Side-chain changes in a minibinder for a pyridoxamine 5'-phosphate oxidase domain protein

A binder at this site has to cover nonpolar side chains that lie among charged loop residues, which are costly to take out of water unless they are given partners. The target is the pyridoxamine 5'-phosphate oxidase N-terminal domain-containing protein from the Microgenomates group, and the binder is a helical minibinder of 74 residues. All structures and effects described here come from computation, not from experiment.

Target sequence: MTDTKDLQTSSDNKVTMAELKEVVLDTLRDGIVVNIATTRDNQPWVAAMIYVYDQDFNLYWLTRETTRHSEEIADNPKVAANITAVQENGKARQLQITGEAHLCEDQEISVQIEEKYHERHKEFKNKTLEELAVEVKRYKLYKLETDKIFVTHEALWGHERLEYTP

Starting binder sequence: SNDDDDENGELTPEQDAAMTEQSKLLIAYIVALALESPEAEPIVKELKKKVLESPLSNKRKQRYFIIIQVMGNQ

Predicted structure:
Amino acid sequence: MTDTKDLQTSSDNKVTMAELKEVVLDTLRDGIVVNIATTRDNQPWVAAMIYVYDQDFNLYWLTRETTRHSEEIADNPKVAANITAVQENGKARQLQITGEAHLCEDQEISVQIEEKYHERHKEFKNKTLEELAVEVKRYKLYKLETDKIFVTHEALWGHERLEYTP
Amino acid sequence: SNDDDDENGELTPEQDAAMTEQSKLLIAYIVALALESPEAEPIVKELKKKVLESPLSNKRKQRYFIIIQVMGNQ
């Protein structure tokens, strides 16, 4: 992948892939909630999760396997995601993401994601996933392997949706 | 100071103590939800009260309420 490809907006502004990547990372950093769209039998469902992300723009969340969204992911891993971050000036940034979600069983990744959970969500301050697992073993880590990201940045380019492929 | 200080800088001792207490209640709430315990309701009531009364910024309090809602709806 190359970050040097330029995108042209309808306002004739040039947006480089490097600039678009930075907007994606800023939006991921500032967002709190991801809405995950799942499907079963041609019926969509949507659920909200708090998330963390990695350098390849994959998303991770903790949830129970018995939830509807988890059961639907087990049946069909193709998902969509939406993250909205609203600036203090009232202008929005939004990511629409396509990809596949799976139960994440890699123990090394789970430790790293636990640490990222603390860094992003200081509200969990002194507790780890490991400490929860001692008391309750119902939460599992899920990963969305990101395919495509479509980016809206109201302040920089209005309502156009620019495609970023990681 | 202003509403952003606890997110952009060091927490005061009072803010740090509030977050420590609130973290414990948040985890207790999540555990109670997973166990389907009737104690989830009084725990979340106590947590919400502590958040509202805390010396944390309005932005941090909003984050707490969003997290509580998301976890409670799973």

Every change is made in the binder. Each mutant is compared with the parent sequence, meaning the best design up to that point.

Ile67Gln, in helix 3, is disfavored by the calculation. The isoleucine lies against target Ile50, Glu123 and Phe124. Glutamine keeps these neighbors and adds a hydrogen bond to Glu123, while binder Val70 loses target Val33. The new bond probably does not repay the cost of placing an amide between nonpolar side chains.

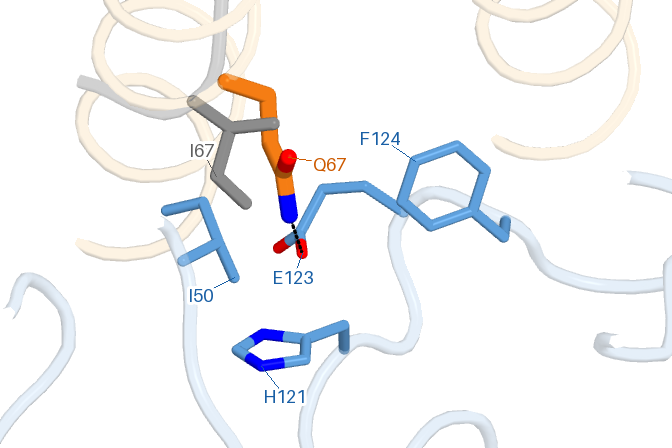
Ile67Gln, with the old side chain in gray, the new one in orange, and target Ile50, His121, Glu123 and Phe124 in blue. These views use one predicted model apiece and draw its polar contacts as dashes; the text counts only contacts that most of the models share.

The mutant combining Ile30Tyr, Ala34Glu, Leu35Phe and Glu36His is inferior by the score. In helix 1, Tyr30 keeps target Phe124 but gives up Tyr139, and Glu34 gains a salt bridge to target Arg64. Phe35 and His36 find no steady partner, and binder Gln74 loses its hydrogen bond to target Thr63. The decline cannot be assigned to any one change.

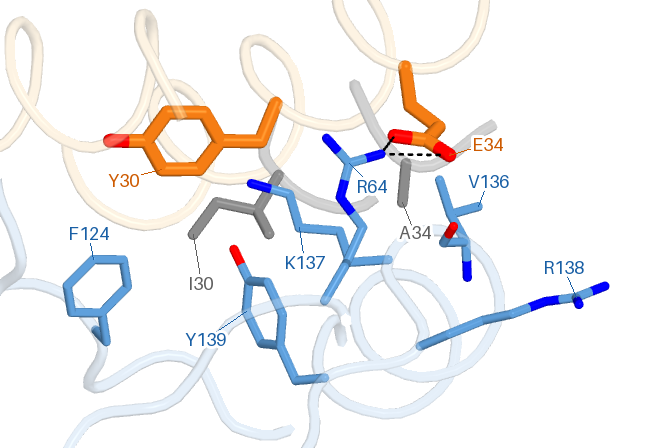
Ala34Glu and Ile30Tyr with target Arg64, Phe124, Val136 and Tyr139.

Together, Ile30Val, Glu36Gln, Arg60Leu and Arg63His are strongly disfavored, and the binder cannot be placed reliably. In the parent sequence, both helix 3 arginines form salt bridges with target Glu123, and Arg63 also hydrogen-bonds to target His121 and the Arg120 backbone. Removal of this network is a plausible cause, although the other changes may contribute.

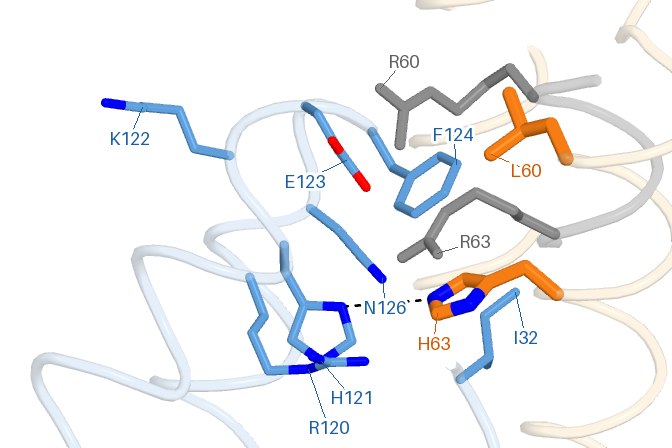
Arg63His and Arg60Leu with target Ile32, Arg120, His121 and Glu123.

Asp16Glu, Ser23Met, Val70Tyr and Gln74Glu give a far inferior mutant with no dependable bound structure. Binder Val70 normally rests on the target strand residues Val33, Ala48, Met49 and Ile50, while Ser23 only grazes the target loop from Glu123 to Asn126. Either site may lack room for a much larger side chain.

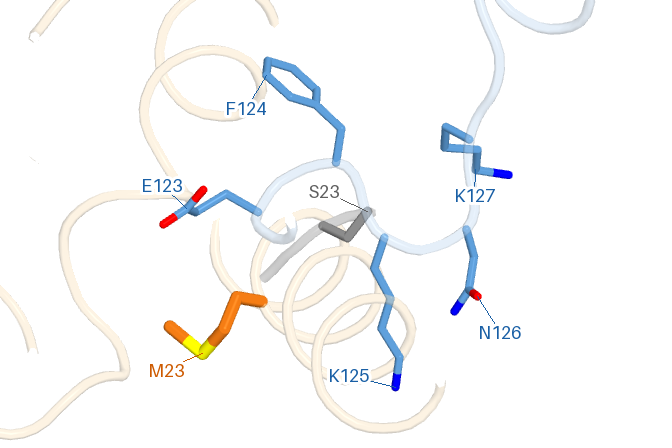
Ser23Met, overlaid on the parent's pose, with target Glu123 through Lys127.

Ile66Val leaves the score about where it was. Both side chains contact target Ile32 from helix 3, so the extra carbon of isoleucine appears dispensable. The parent sequence keeps isoleucine.

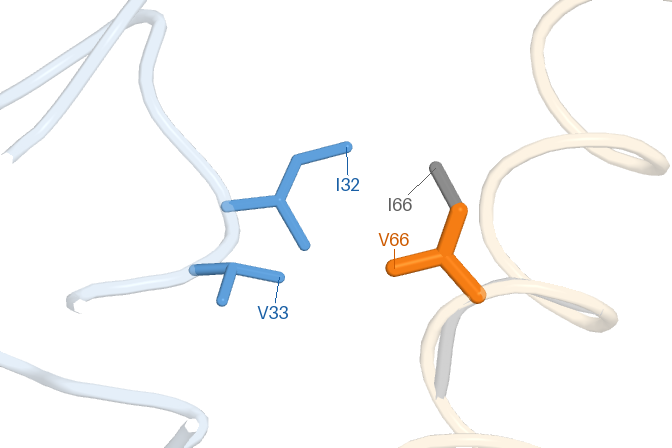
Ile66Val beside target Ile32 and Val33.

The calculation is indifferent to Asp4Asn, which is not carried forward. Neither residue makes lasting contact with the target from the binder's N-terminal loop, which may be why the charge matters little.

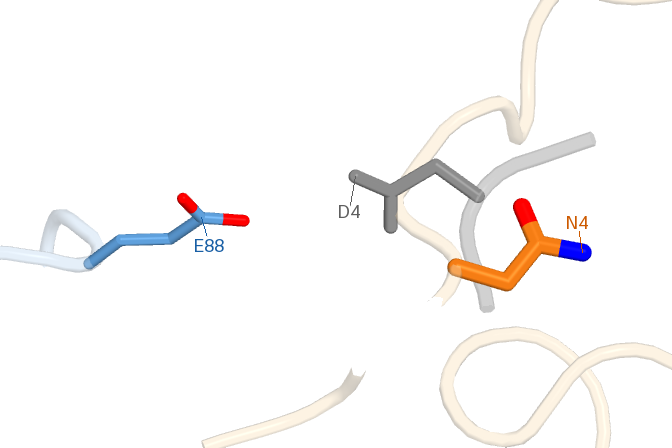
Asp4Asn shown with target Glu88.

A mutant carrying Asp16Ser, Glu36Asp, Arg60Ile and Gln74Leu is disfavored. The salt bridges from binder positions 16 and 60 to target Lys125 and Glu123 disappear, although Asp36 pairs with target Arg138. At the binder's C-terminus, Leu74 trades a hydrogen bond to target Thr63 for packing against Met49. Binder Val70 and Met71 also part from target Val33 and Tyr139, respectively, and the combined losses seem to outweigh the gains.

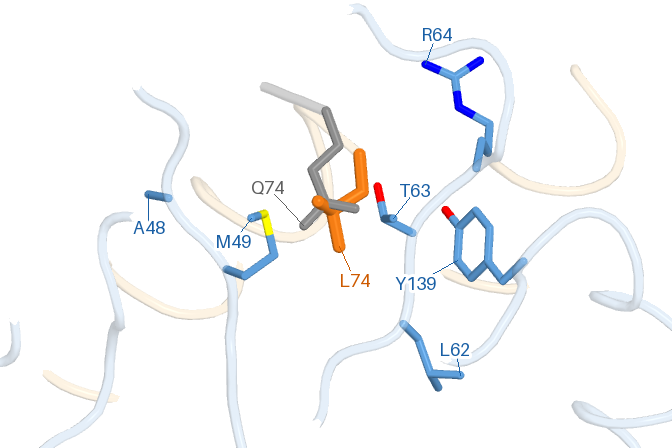
Gln74Leu with target Met49, Leu62, Thr63 and Arg64.

Ile27Tyr, in helix 1, scores level with the parent sequence and is not adopted. Tyrosine retains target Lys127 and Leu132 but loses Phe124, while binder Val31 picks up target Glu135. The exchange appears roughly even.

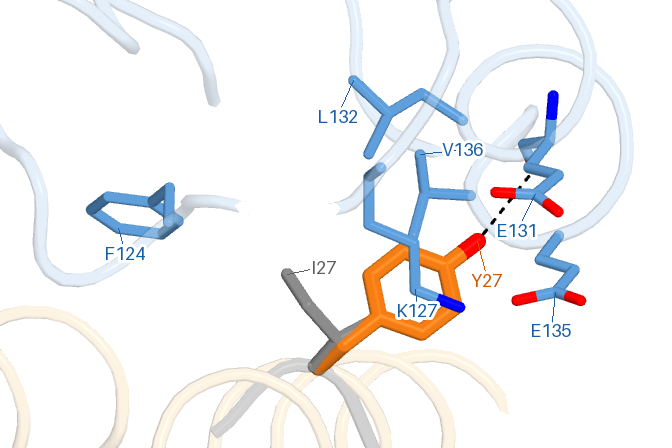
Ile27Tyr among target Phe124, Lys127, Leu132 and Glu135.

Asp16Pro is heavily disfavored, leaving the binder's position uncertain. The aspartate forms a salt bridge with target Lys125. Proline removes that charge and also lacks the backbone amide hydrogen used in helical bonding, so distortion of helix 1 is a likely factor. The earlier mutant containing Ser16 loses the same bridge with a smaller penalty, which supports this reading.

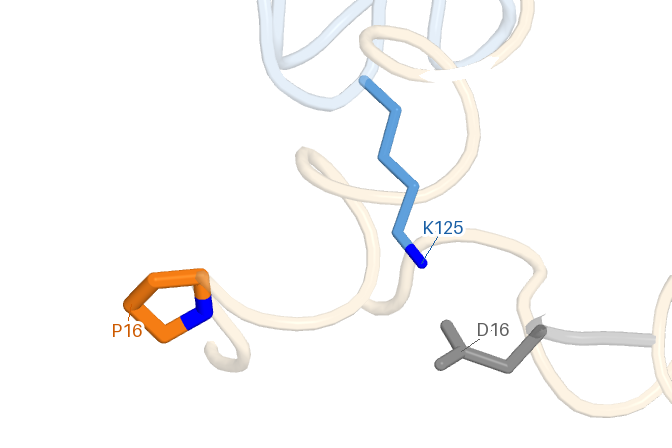
Asp16Pro, overlaid on the parent's pose, with target Lys125.

With Asp4Asn, Glu36Leu, Ile67Leu and Gln74Leu, the design is greatly inferior by the score. Leu67 still meets target Ile50 and Glu123 but no longer Phe124. Leu74 lies against target Met49 without the former hydrogen bonds to Thr63 and Arg64, and binder Val70 loses target Val33. Asp4Asn is neutral alone and position 36 has little contact to lose, so suspicion falls on positions 67 and 74.

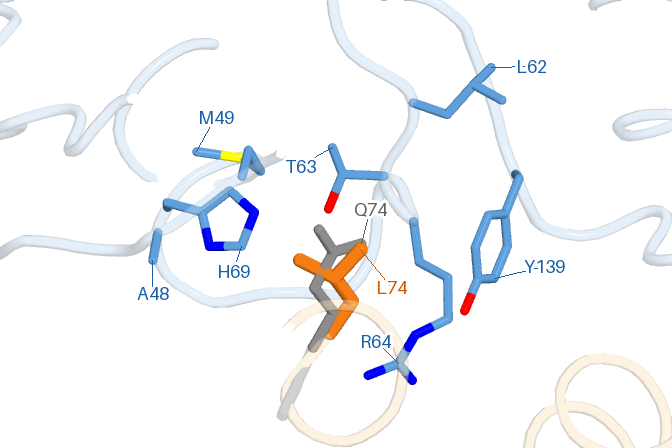
Gln74Leu with target Ala48, Met49, Thr63, Arg64 and His69.

Glu36His alone is neither favored nor disfavored, and glutamate stays. In the binder loop after helix 1, the glutamate only brushes target Arg138, and histidine has no persistent partner. The penalty in the earlier mutant containing His36 therefore probably involves its other changes.

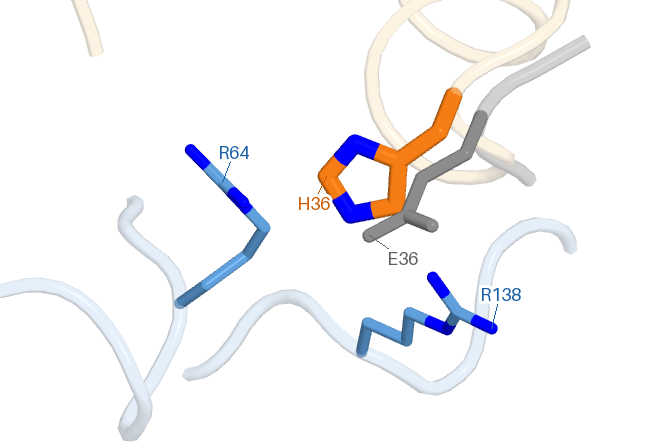
Glu36His with target Arg64 and Arg138.

The calculation strongly disfavors Met71Pro and yields no trustworthy complex. Methionine lies against target Tyr139. Proline presumably forfeits that contact and disturbs the end of helix 3, which also carries binder Val70.

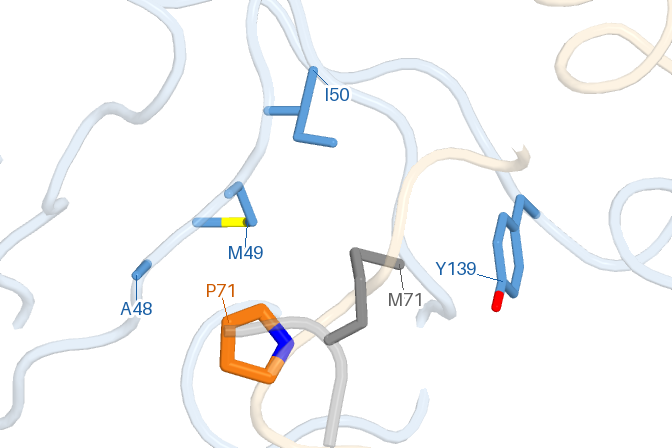
Met71Pro with target Ala48, Met49, Ile50 and Tyr139.

Met19Tyr makes no appreciable difference to the score and is not retained. From helix 1, tyrosine keeps target Lys122 and also reaches Glu123. Binder Leu11 and Ser23 gain packing on the same target loop, but Arg60 loses its salt bridge to Glu123, and Arg63 comes near the like charge of target Arg120. Added packing and poorer electrostatics may cancel.

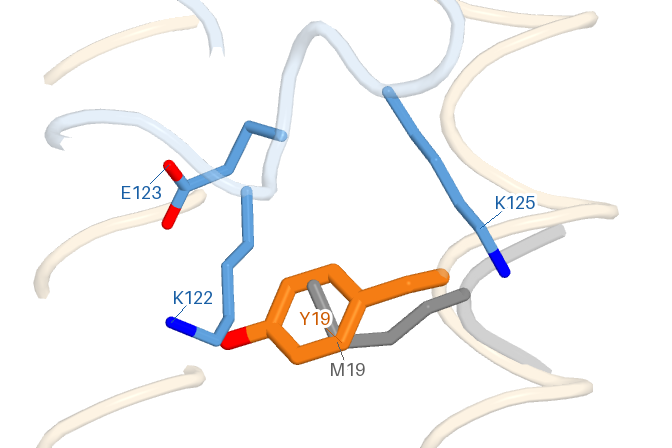
Met19Tyr beside target Lys122, Glu123 and Lys125.

Met71Trp is favored by the calculation, and this mutant becomes the parent sequence. Tryptophan preserves the contact with target Tyr139 and extends to Leu62 on a target strand, while binder Thr20 gains packing against target Lys125. The broad indole ring probably fills nonpolar space that methionine leaves open and, unlike proline, is compatible with the helix.

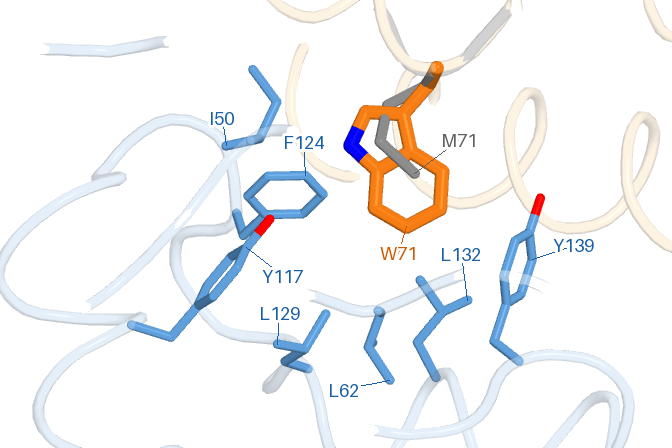
Met71Trp among target Ile50, Leu62, Phe124, Leu132 and Tyr139.

The set of Ser23Leu, Ala34Ile, Arg60Ser and Ile67Val is far inferior to the new parent, and its bound arrangement is unresolved. In the parent sequence, Ser23 hydrogen-bonds to the backbone of target Glu123 and Arg60 pairs with its carboxylate; the replacements cannot reproduce these interactions. Isoleucine may also crowd target Val136 and Tyr139, and valine shortens a side chain that reaches target Ile50 and Phe124. These possible causes cannot be separated.

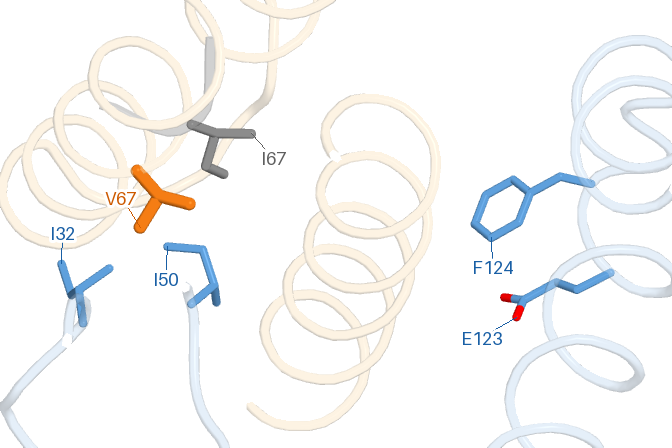
Ile67Val with target Ile32, Ile50, Glu123 and Phe124.

Gln22Leu, Ile30Phe, Leu35Tyr and Tyr64Phe are jointly superior by the score, and all enter the parent sequence. Phe30 adds target Leu132 to the existing contacts with Phe124 and Tyr139. Tyr35 lies against target Val136 and Arg138, where leucine had no steady contact. Binder Phe64 meets target Glu123 as tyrosine did, and Leu22 remains unengaged. Elsewhere, binder Glu36 gains a salt bridge to target Arg64 and Trp71 reaches target Ile50 and Phe124, while helix 1 loses packing on target Lys125 and Lys127. Wider aromatic coverage may explain the gain, but no single change can be credited.

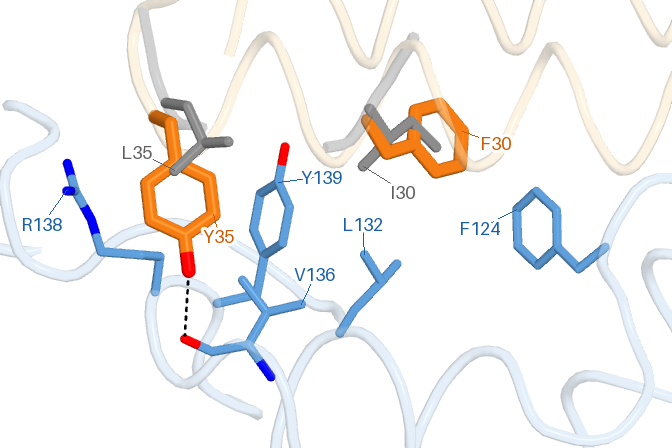
Ile30Phe and Leu35Tyr with target Phe124, Leu132, Val136, Arg138 and Tyr139.

Combining Leu26Lys, Phe30Leu, Arg63Ala and Phe64Met is disfavored by a wide margin. Lys26 forms a salt bridge with target Glu123 but leaves Phe124, and Leu30 keeps only its backbone hydrogen bond to target Tyr139. Ala63 loses the arginine's entire polar network, and binder Met64 and Arg60 both disengage from Glu123. The new ion pair seems a poor substitute for so much lost packing and hydrogen bonding.

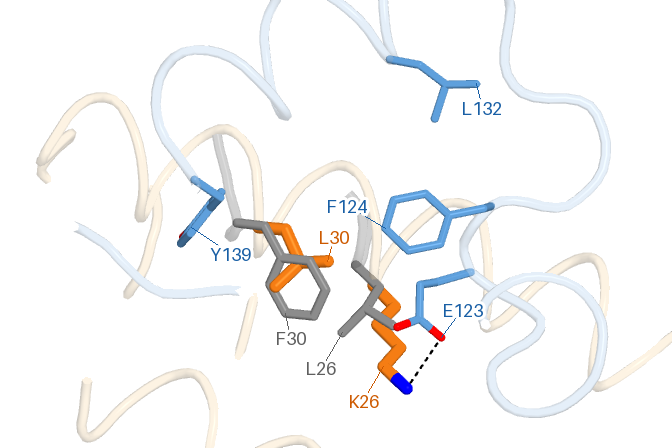
Phe30Leu and Leu26Lys with target Glu123, Phe124, Leu132 and Tyr139.

Ala34Asp, near the end of helix 1, is inferior to the parent sequence. Aspartate keeps alanine's contacts with target Arg138 and Tyr139, touches Val136 and adds hydrogen bonds to the backbone of Lys137 and Arg138. However, binder Phe30 loses target Leu132 and its backbone bond to Tyr139, and binder Tyr35 loses Val136. The larger, charged residue appears to make its bonds at the expense of its aromatic neighbors.

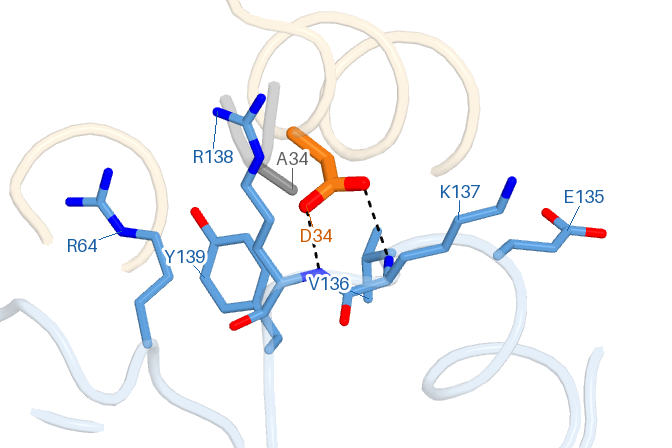
Ala34Asp with target Val136, Lys137, Arg138 and Tyr139.

The mutant with Ile27Thr, Leu33Phe, Tyr35Phe and Arg60Ala is disfavored by the calculation. Thr27 still touches target Thr128, Phe35 still covers target Val136 and Arg138, and Phe33 gains packing against target Arg64. Ala60 gives up contact with target Lys122 and the salt bridge to Glu123. This is the most evident loss, although it is not tested alone.

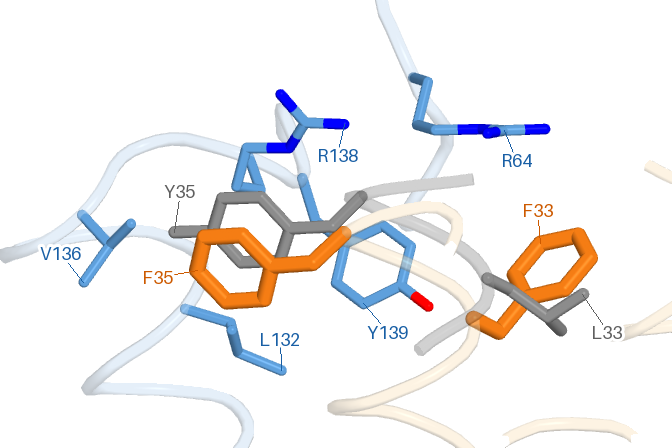
Tyr35Phe and Leu33Phe with target Arg64, Val136, Arg138 and Tyr139.

The best design carries Gln22Leu, Ile30Phe, Leu35Tyr, Tyr64Phe and Met71Trp. It is far superior to the starting design by the score, and its interface is predicted with confidence.

Final binder sequence: SNDDDDENGELTPEQDAAMTELSKLLIAYFVALAYESPEAEPIVKELKKKVLESPLSNKRKQRFFIIIQVWGNQ

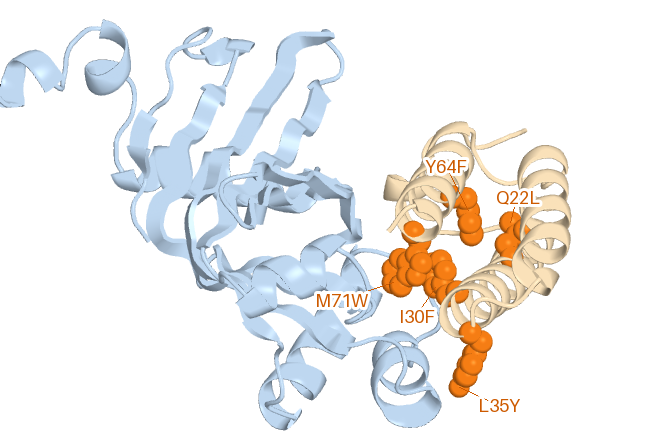
The whole final complex, with the target in pale blue, the binder in pale orange and the side chains that differ from the start as orange spheres.

The predictions favor a binder that covers the target's nonpolar surface around Ile50, Leu62, Phe124, Leu132 and Tyr139 from helices 1 and 3. Tryptophan at binder position 71 has the clearest support, while Phe30 and Tyr35 are supported as part of a group. Beside these rings, the favored design keeps aliphatic Leu26, Ile67 and Val70, and small residues at positions 23 and 34. On the polar side, binder Arg60 and Arg63 pair with target Glu123, and Gln74 hydrogen-bonds to the backbone of target Leu62. Every mutant replacing one of these three binder residues is disfavored, though always alongside other changes. Binder positions 4, 19, 27, 36 and 66 tolerate the single changes tried. The predictions argue against proline at helical positions 16 and 71, glutamine at 67 and aspartate at 34, and more generally against new polar bonds that come at the cost of existing nonpolar packing.